Mutating an antibody Fv against an XRE family transcriptional regulator

Target, an XRE family transcriptional regulator: MKFATWLRRKRESLSYTQAFVAKNLGVTRQAIVRWENANTRPNYEMLLRLLDFYGCSNDEILEFLNTIRI

Starting heavy and light chains, each numbered sequentially: VH: EVQLVESGGGLVQPGGSLRLSCAASGFTSRHLNAHWVRQAPGKGLEWVAYIFMRTGIISYADSVKGRFTISADTSKNTAYLQMNSLRAEDTAVYYCARENFSEDDGFQYWGQGTLVTVSS VL: DIQMTQSPSSLSASVGDRVTITCRASQSVDTLLAWYQQKPGKAPKLLIYSASTLQSGVPSRFSGSRSGTDFTLTISSLQPEDFATYYCQQDHFILTTFGQGTKVEIK

In silico complex, binder last:
């Protein structure tokens, strides 16, 4: 839930569509949809590629980790 | 006032090299990508290469792999296509193009094209 | 590789005719199909994206539709400025591909 909302907001802040992100990462648009709706989660390697694709700073990565921390 | 301007086309002999440039202006910084699309005289459109400048994601059409190299200089908002080992079938107008990122797909922005002629 | 098979290769029509151009994808491309108009000596112009969404500034006589992997561009009433070559493009994968084009000529 919280990670899904964070991913969606980050993508939207960059004005990227789900389709644009998907084609650049070599996944389906539906994979992005399922991640942003918390239906599935990207694996560790895919998450790192996604955060790198979004150009996340160290502060943003820390914000993400704190958001999902129990 | 989004603009894309290609340059670097010309006449070259088979086996020769050329470097094309695509200078972009009026784009917001986070949308730094470029496609190269070529069109042989009297023929259709053929996608050639892609770069997403921020991440370095690169892709090529099979017809040019190993001969063409796409690159970018983000400080100049410019993409480049280095074309080596040129062949007669590479003769075409070369366009650079970009997506509209507020839309799901399609190339809204195109340059005027630069002609590359490969002949003896 | 996704092949885009466009038909017809050319057609002749009169001003006022309804014109239909089709494009078939060799596999699913979602709705991520664009249509372009190109006039001689000019760069292609985006008409329609996402199969059916009209690009800003494009006349409403242009429309697009999708049925599975079959896509259609329709010009409801052909105008003199519409004589051009039309291309479809799948933009679902980074390896984007174009149809071979349809030349629309005056009858």
């Amino acid at each position: 839930m919280k990670f899904a909302t964070w991913l969606r907001r980050k993508r939207e802040s960059l004005s990227y569509t789900q389709a644009f992100v998907a084609k650049n990462l070599g996944v389906t648009r539906q994979a992005i949809v399922r991640w942003e709706n918390a239906n599935t989660r990207p694996n560790y390697e895919m998450l790192l590629r996604l955060l790198d694709f979004y150009g996340c700073s160290n502060d943003e990565i820390l914000e993400f980790l704190n958001t999902i921390r129990i | 006032e989004v603009q894309l301007v290609e340059s670097g086309g010309g006449l070259v002999q088979p086996g020769g090299s050329l470097r094309l440039s695509c200078a972009a202006s009026g784009f917001t910084s986070r949308h730094l990508n470029a496609h190269w699309v070529r069109q042989a005289p009297g023929k259709g459109l053929e996608w050639v290469a892609y770069i997403f400048m921020r991440t370095g994601i690169i892709s090529y059409a099979d017809s040019v792999k190993g001969r063409f190299t796409i690159s970018a200089d983000t400080s100049k908002n410019t993409a480049y296509l280095q074309m080596n080992s040129l062949r007669a079938e590479d003769t075409a107008v070369y366009y650079c193009a970009r997506e509209n990122f507020s839309e799901d797909d399609g190339f809204q922005y195109w340059g005027q094209g630069t002609l590359v002629t490969v002949s003896s | 590789d996704i092949q885009m098979t466009q038909s017809p290769s050319s057609l002749s029509a009169s001003v006022g005719d309804r014109v239909t151009i089709t494009c078939r994808a060799s596999q699913s491309v979602d709705t991520l199909l664009a249509w372009y108009q190109q006039k001689p000596g000019k760069a292609p112009k985006l008409l329609i994206y996402s199969a059916s969404t009209l690009q800003s500034g494009v006349p409403s006589r242009f429309s697009g539709s999708r049925s599975g992997t079959d896509f259609t561009l329709t010009i409801s009433s052909l105008q003199p400025e519409d004589f051009a070559t039309y291309y479809c493009q799948q933009d679902h994968f980074i390896l984007t591909t174009f149809g071979q084009g349809t030349k629309v000529e005056i009858k």

All structures and outcomes here are computed predictions, and none has been checked by experiment.

1. Binding with heavy phenylalanine 52 to serine and light isoleucine 94 to threonine is predicted to worsen. Heavy Phe52, in CDR-H2, lies against target Tyr16, Phe20 and Phe53, while light Ile94, in CDR-L3, rests on target Lys23 and Asn24. The variant cannot be placed reliably, perhaps because both smaller, polar replacements give up nonpolar surface. The starting sequence remains the working design.

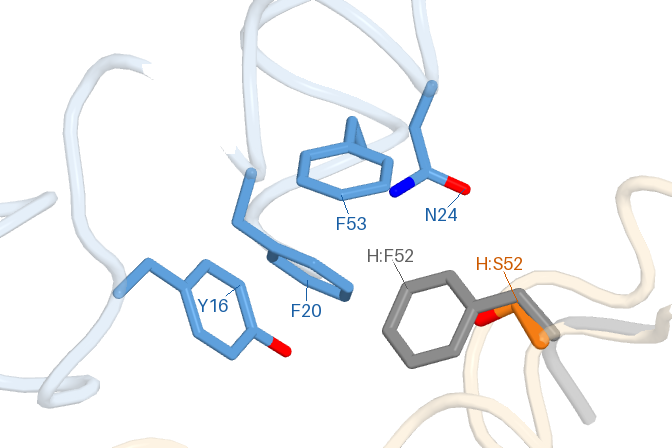
Heavy phenylalanine 52 to serine, overlaid on the earlier pose near target Tyr16, Phe20, Asn24 and Phe53, with the old side chain gray, the new one orange and target residues blue. Here and below, any dashes link polar atoms that lie close in one sampled model; the text goes by what most predictions agree on, which may be fewer bonds.

2. The expectation is that heavy threonine 55 to valine with light aspartate 91 to tyrosine greatly strengthens binding. Valine keeps threonine's contact with target Phe53 while replacing a hydroxyl with a methyl, which plausibly suits the ring. Light Tyr91 trades aspartate's salt bridge to target Lys23 for a hydrogen bond from its own backbone. In CDR-H3, heavy Phe101 and Ser102 gain contact with target Tyr16 and Ser15 respectively, and heavy Asp104 now hydrogen bonds to target Thr17. Neither mutation can be credited alone, and both enter the working design.

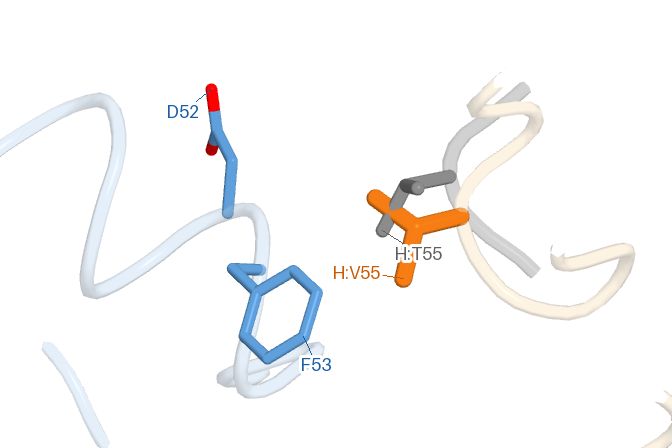
Heavy threonine 55 to valine, with target Asp52 and Phe53.

3. The predicted outcome of light isoleucine 94 to glutamate is a large loss of binding. Isoleucine covers target Lys23 and Asn24, whereas glutamate only grazes the lysine, despite their opposite charges. Hydrogen bonds from light Tyr91 to target Lys23 and from heavy Arg54 to the target Phe53 backbone also disappear. The position seems to need nonpolar packing more than charge, and isoleucine stays.

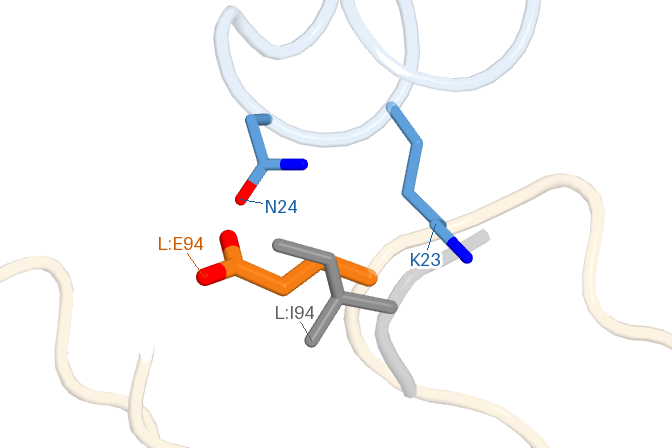
Light isoleucine 94 to glutamate, with target Lys23 and Asn24.

4. Heavy aspartate 104 to arginine with light aspartate 30 to serine is predicted to weaken binding sharply. Heavy Asp104 hydrogen bonds to target Thr17, and light Asp30, in CDR-L1, forms a salt bridge with target Arg29. No dependable complex emerges for the variant. Reversing one charge and removing the other probably disrupts these pairings, so both aspartates are kept.

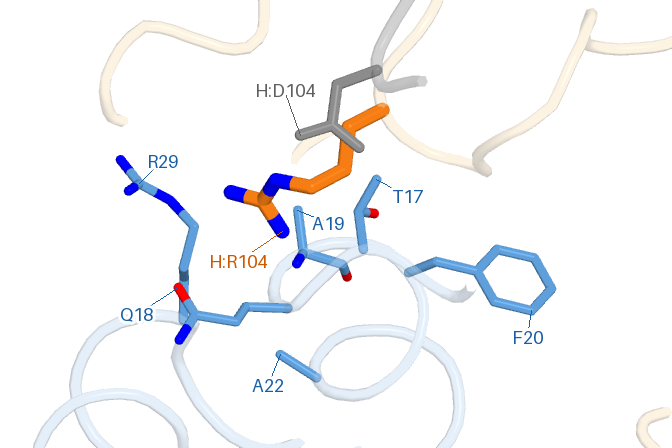
Heavy aspartate 104 to arginine, overlaid on the earlier pose near target Thr17, Ala19 and Arg29.

5. The variant with heavy histidine 31 to glycine and light leucine 32 to glutamate is predicted to perform far worse than the working design. Heavy His31, in CDR-H1, both lies against and hydrogen bonds to target Tyr16, which glycine hardly reaches. Glutamate largely loses leucine's contact with target Ala19, whose methyl group offers a charge no partner. The salt bridge from light Asp30 to target Arg29 goes too. Neither mutation is adopted.

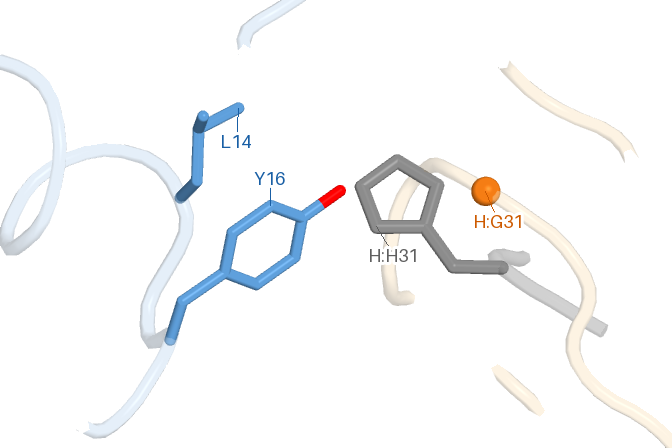
Heavy histidine 31 to glycine, with target Leu14 and Tyr16.

6. Binding with heavy glutamate 99 to lysine and heavy glutamate 103 to methionine worsens greatly in the model. Heavy Glu99, in CDR-H3, lies against target Phe20 and forms a salt bridge with target Lys23, whereas heavy Glu103 only skims target Thr17. The variant's position is uncertain, but replacing an attraction with two facing lysines is a likely cause. The working design is unchanged.

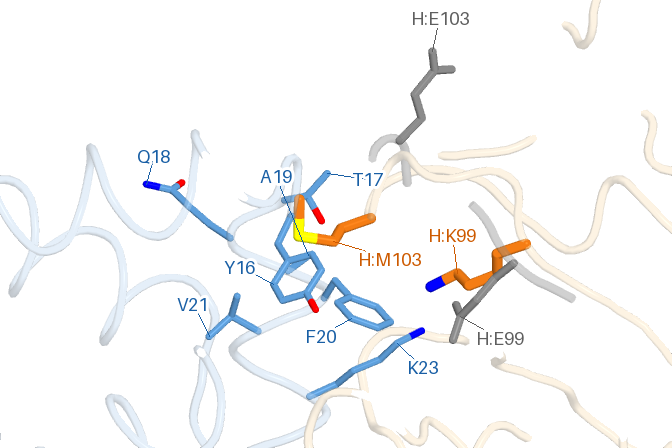
Heavy glutamate 99 to lysine and glutamate 103 to methionine, overlaid on the earlier pose near target Thr17, Phe20 and Lys23.

7. The expectation is that light aspartate 30 to tyrosine with light isoleucine 94 to methionine greatly weakens binding. Tyrosine cannot reproduce the salt bridge to target Arg29, and flexible methionine may fit target Lys23 and Asn24 less snugly than branched isoleucine. With no trustworthy structure for the variant, either explanation is possible. Both mutations are set aside.

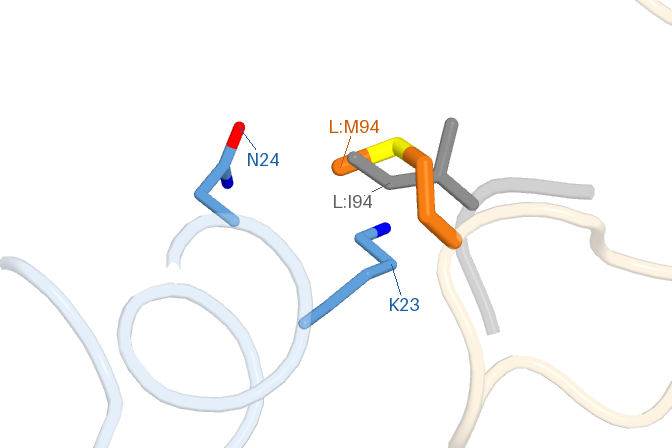
Light isoleucine 94 to methionine, with target Lys23 and Asn24.

8. The computed outcome of heavy tyrosine 50 to aspartate is a large loss of binding. This CDR-H2 tyrosine rests against target Asn24 and hydrogen bonds to it. With aspartate, the model finds no convincing arrangement. A short, charged side chain probably supplies neither the reach nor the surface of the ring, so tyrosine is retained.

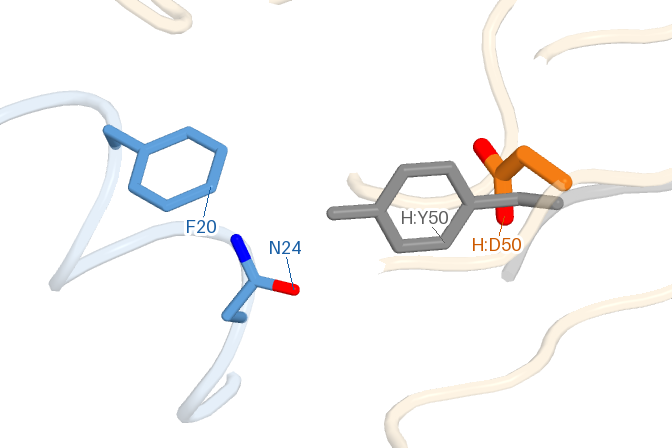
Heavy tyrosine 50 to aspartate, overlaid on the earlier pose near target Phe20 and Asn24.

9. Heavy histidine 31 to methionine with heavy phenylalanine 52 to valine is expected to weaken binding severely. Both original rings touch target Tyr16, and heavy Phe52 also reaches target Phe20 and Phe53. The variant's contacts cannot be read with confidence. Methionine lacks histidine's hydrogen bonding groups, and valine, although nonpolar, may be too small to span the aromatic patch. Both rings stay.

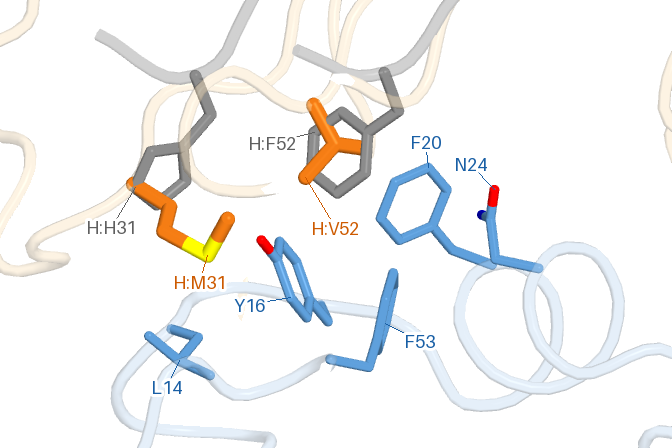
Heavy histidine 31 to methionine and phenylalanine 52 to valine, with target Tyr16, Phe20 and Phe53.

10. The variant with heavy tyrosine 50 to glutamine and heavy valine 55 to threonine is predicted to fall far below the working design. It has no well-defined pose. Glutamine can form hydrogen bonds but lacks the ring that rests on target Asn24, and threonine returns a hydroxyl to the contact with target Phe53. Losing the tyrosine could be enough, as in variant 8, though it is not isolated here. Neither mutation is kept.

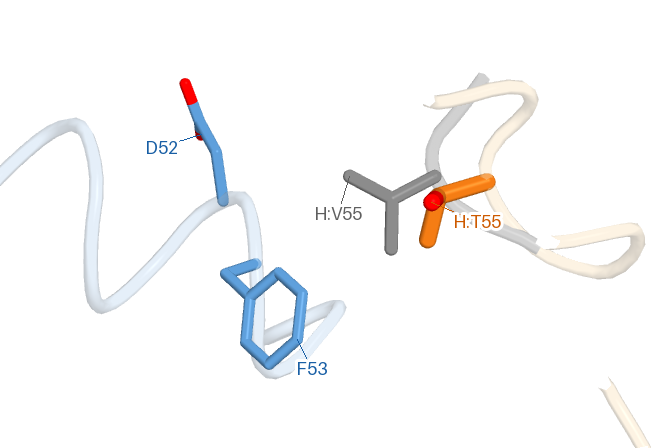
Heavy valine 55 to threonine, overlaid on the earlier pose near target Asp52 and Phe53.

11. Binding with heavy arginine 54 to serine and heavy phenylalanine 101 to tryptophan is predicted to worsen. Arginine hydrogen bonds to target Tyr16 and the target Phe53 backbone, but serine scarcely meets the tyrosine. Tryptophan preserves phenylalanine's packing on target Tyr16 and Phe20 and its backbone hydrogen bond with target Thr17. The contacts point toward the lost arginine, although the larger ring may also carry a cost. The working design stands.

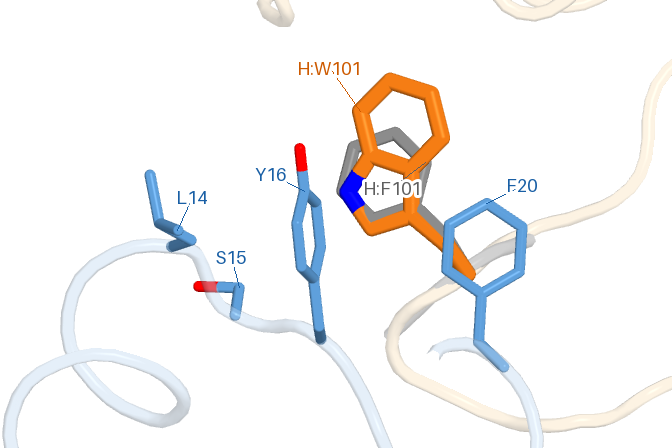
Heavy phenylalanine 101 to tryptophan, with target Leu14, Ser15, Tyr16 and Phe20.

12. The expectation is that heavy phenylalanine 101 to proline strengthens binding. Proline retains the packing on target Tyr16 and Phe20 and the backbone hydrogen bond with target Thr17, while heavy Arg54 loses its bond to the target Phe53 backbone. These contacts do not explain the gain. Proline restricts backbone motion and may hold CDR-H3 in a suitable shape. It joins the working design.

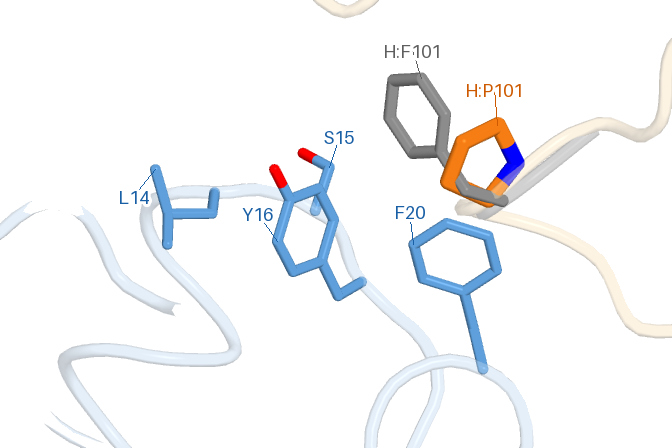
Heavy phenylalanine 101 to proline, with target Leu14, Ser15, Tyr16 and Phe20.

13. The predicted outcome of heavy serine 102 to asparagine is no real change in binding. Both residues lie against target Ser15, but serine's side-chain hydrogen bond to that residue's backbone gives way to a bond between the two backbones. Heavy Arg54 regains its bond to the target Phe53 backbone. Either polar residue appears acceptable, and serine remains.

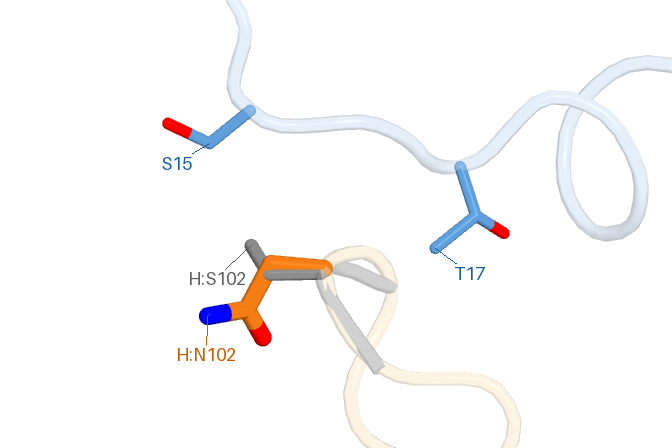
Heavy serine 102 to asparagine, with target Ser15 and Thr17.

14. Heavy proline 101 to lysine with heavy aspartate 104 to phenylalanine is predicted to weaken binding greatly. The variant cannot be positioned with any certainty. Lysine would bring a flexible, charged chain to proline's place against target Tyr16 and Phe20, and phenylalanine cannot make aspartate's hydrogen bond to target Thr17. Either could unsettle the loop, and neither is carried forward.

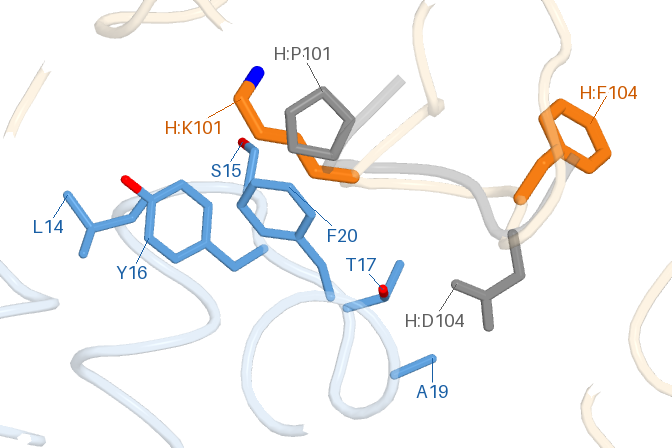
Heavy proline 101 to lysine and aspartate 104 to phenylalanine, with target Tyr16, Thr17 and Phe20.

15. The variant with heavy glutamate 99 to tryptophan and heavy glutamate 103 to threonine performs far worse than the working design in the model. Tryptophan touches target Phe20 and Lys23 but cannot form glutamate's salt bridge to the lysine. Heavy position 103 remains marginal to target Thr17. Read alongside variant 6, this suggests that heavy position 99 needs its negative charge. Both glutamates stay.

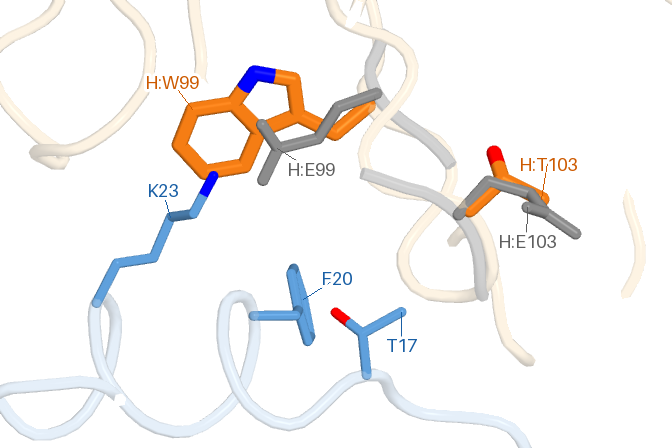
Heavy glutamate 99 to tryptophan and glutamate 103 to threonine, with target Thr17, Phe20 and Lys23.

16. Binding with heavy asparagine 33 to valine and light histidine 92 to tyrosine is predicted to improve. Heavy Asn33, in CDR-H1, has no consistent partner, whereas valine sets a nonpolar surface against target Phe20. Light His92, in CDR-L3, only brushes target Lys23, while the longer tyrosine hydrogen bonds to the target Arg29 backbone. Either new contact could account for the gain, and both mutations enter the working design.

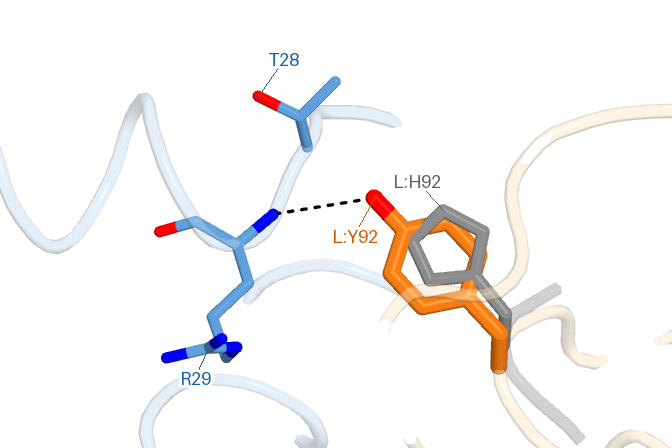
Light histidine 92 to tyrosine, with target Thr28 and Arg29.

17. The expectation is that heavy serine 102 to threonine with heavy aspartate 104 to glutamate weakens binding. Threonine still touches target Ser15 but loses serine's hydrogen bonding to its backbone. Glutamate lies against target Thr17 and Ala19 without aspartate's hydrogen bond to Thr17. These bonds seem to depend on exact geometry, which even conservative mutations can disturb. The pair is not adopted.

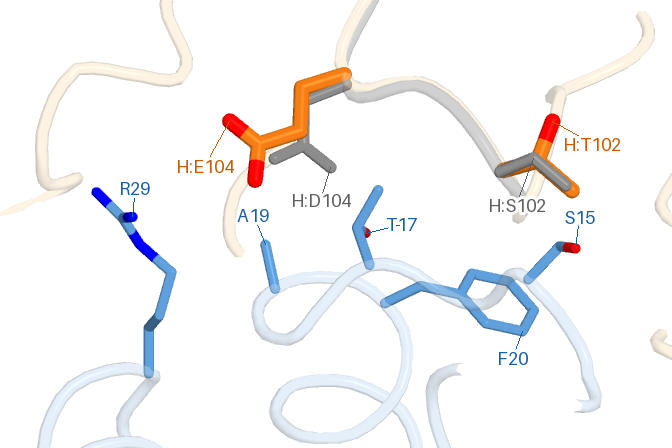
Heavy serine 102 to threonine and aspartate 104 to glutamate, with target Ser15, Thr17 and Ala19.

18. The computed outcome of heavy glutamate 103 to arginine with light phenylalanine 93 to arginine is essentially unchanged binding. Before and after, heavy position 103 only grazes target Thr17, and light position 93 hardly meets target Lys23. Such peripheral placement probably explains why even a charge reversal is tolerated. The working design stays as it is.

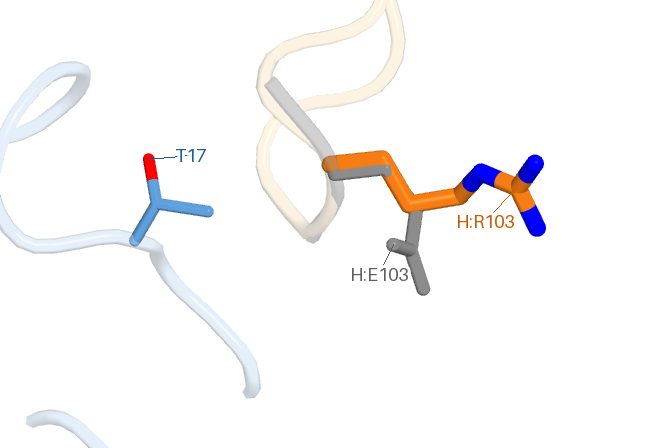
Heavy glutamate 103 to arginine, with target Thr17.

The best design overall is variant 16, which carries heavy Val33, Val55 and Pro101 and light Tyr91 and Tyr92. Its interface is modelled with confidence, and it is predicted to bind far better than the starting design.

Final sequence: VH: EVQLVESGGGLVQPGGSLRLSCAASGFTSRHLVAHWVRQAPGKGLEWVAYIFMRVGIISYADSVKGRFTISADTSKNTAYLQMNSLRAEDTAVYYCARENPSEDDGFQYWGQGTLVTVSS VL: DIQMTQSPSSLSASVGDRVTITCRASQSVDTLLAWYQQKPGKAPKLLIYSASTLQSGVPSRFSGSRSGTDFTLTISSLQPEDFATYYCQQYYFILTTFGQGTKVEIK

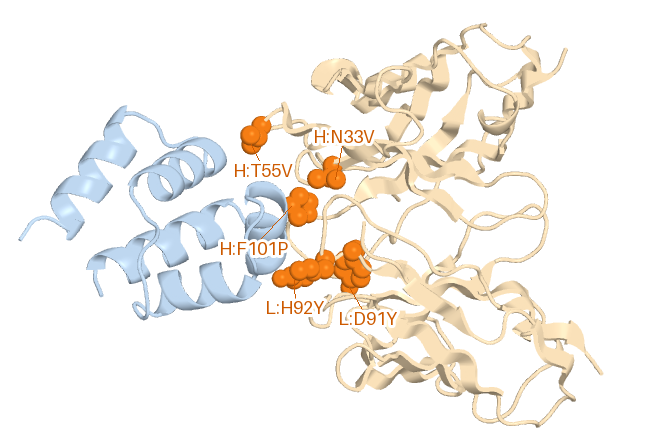
The final complex, with the target pale blue, the binder pale orange and side chains that differ from the start as orange spheres.

The predictions favor nonpolar cover for target Tyr16, Phe20 and Phe53, supplied by an aromatic ring at heavy 52 and compact side chains at heavy Val33, Val55, Ile57 and Pro101. Around target Lys23 and Asn24, they favor tyrosine at heavy 50 and branched isoleucine at light 94, with light Tyr91 bonding to the lysine through its backbone.

The preferred polar contacts pair acidic heavy Glu99 with target Lys23 and acidic light Asp30 with target Arg29. Long side chains let heavy Arg54 hydrogen bond to target Tyr16 and light Tyr92 to the target Arg29 backbone. The target loop at Ser15 and Thr17 appears to suit serine or asparagine at heavy 102 and aspartate at heavy 104. Heavy 103 and light 93 seem more permissive.

Many of these preferences rest on paired mutations and remain inferences. Taken together, the predictions argue against shrinking the rings at heavy 31, 50 and 52, putting charge at the packing positions light 32 and 94, removing the acids that face target Lys23 and Arg29 from heavy 99 and light 30, or enlarging heavy Asp104.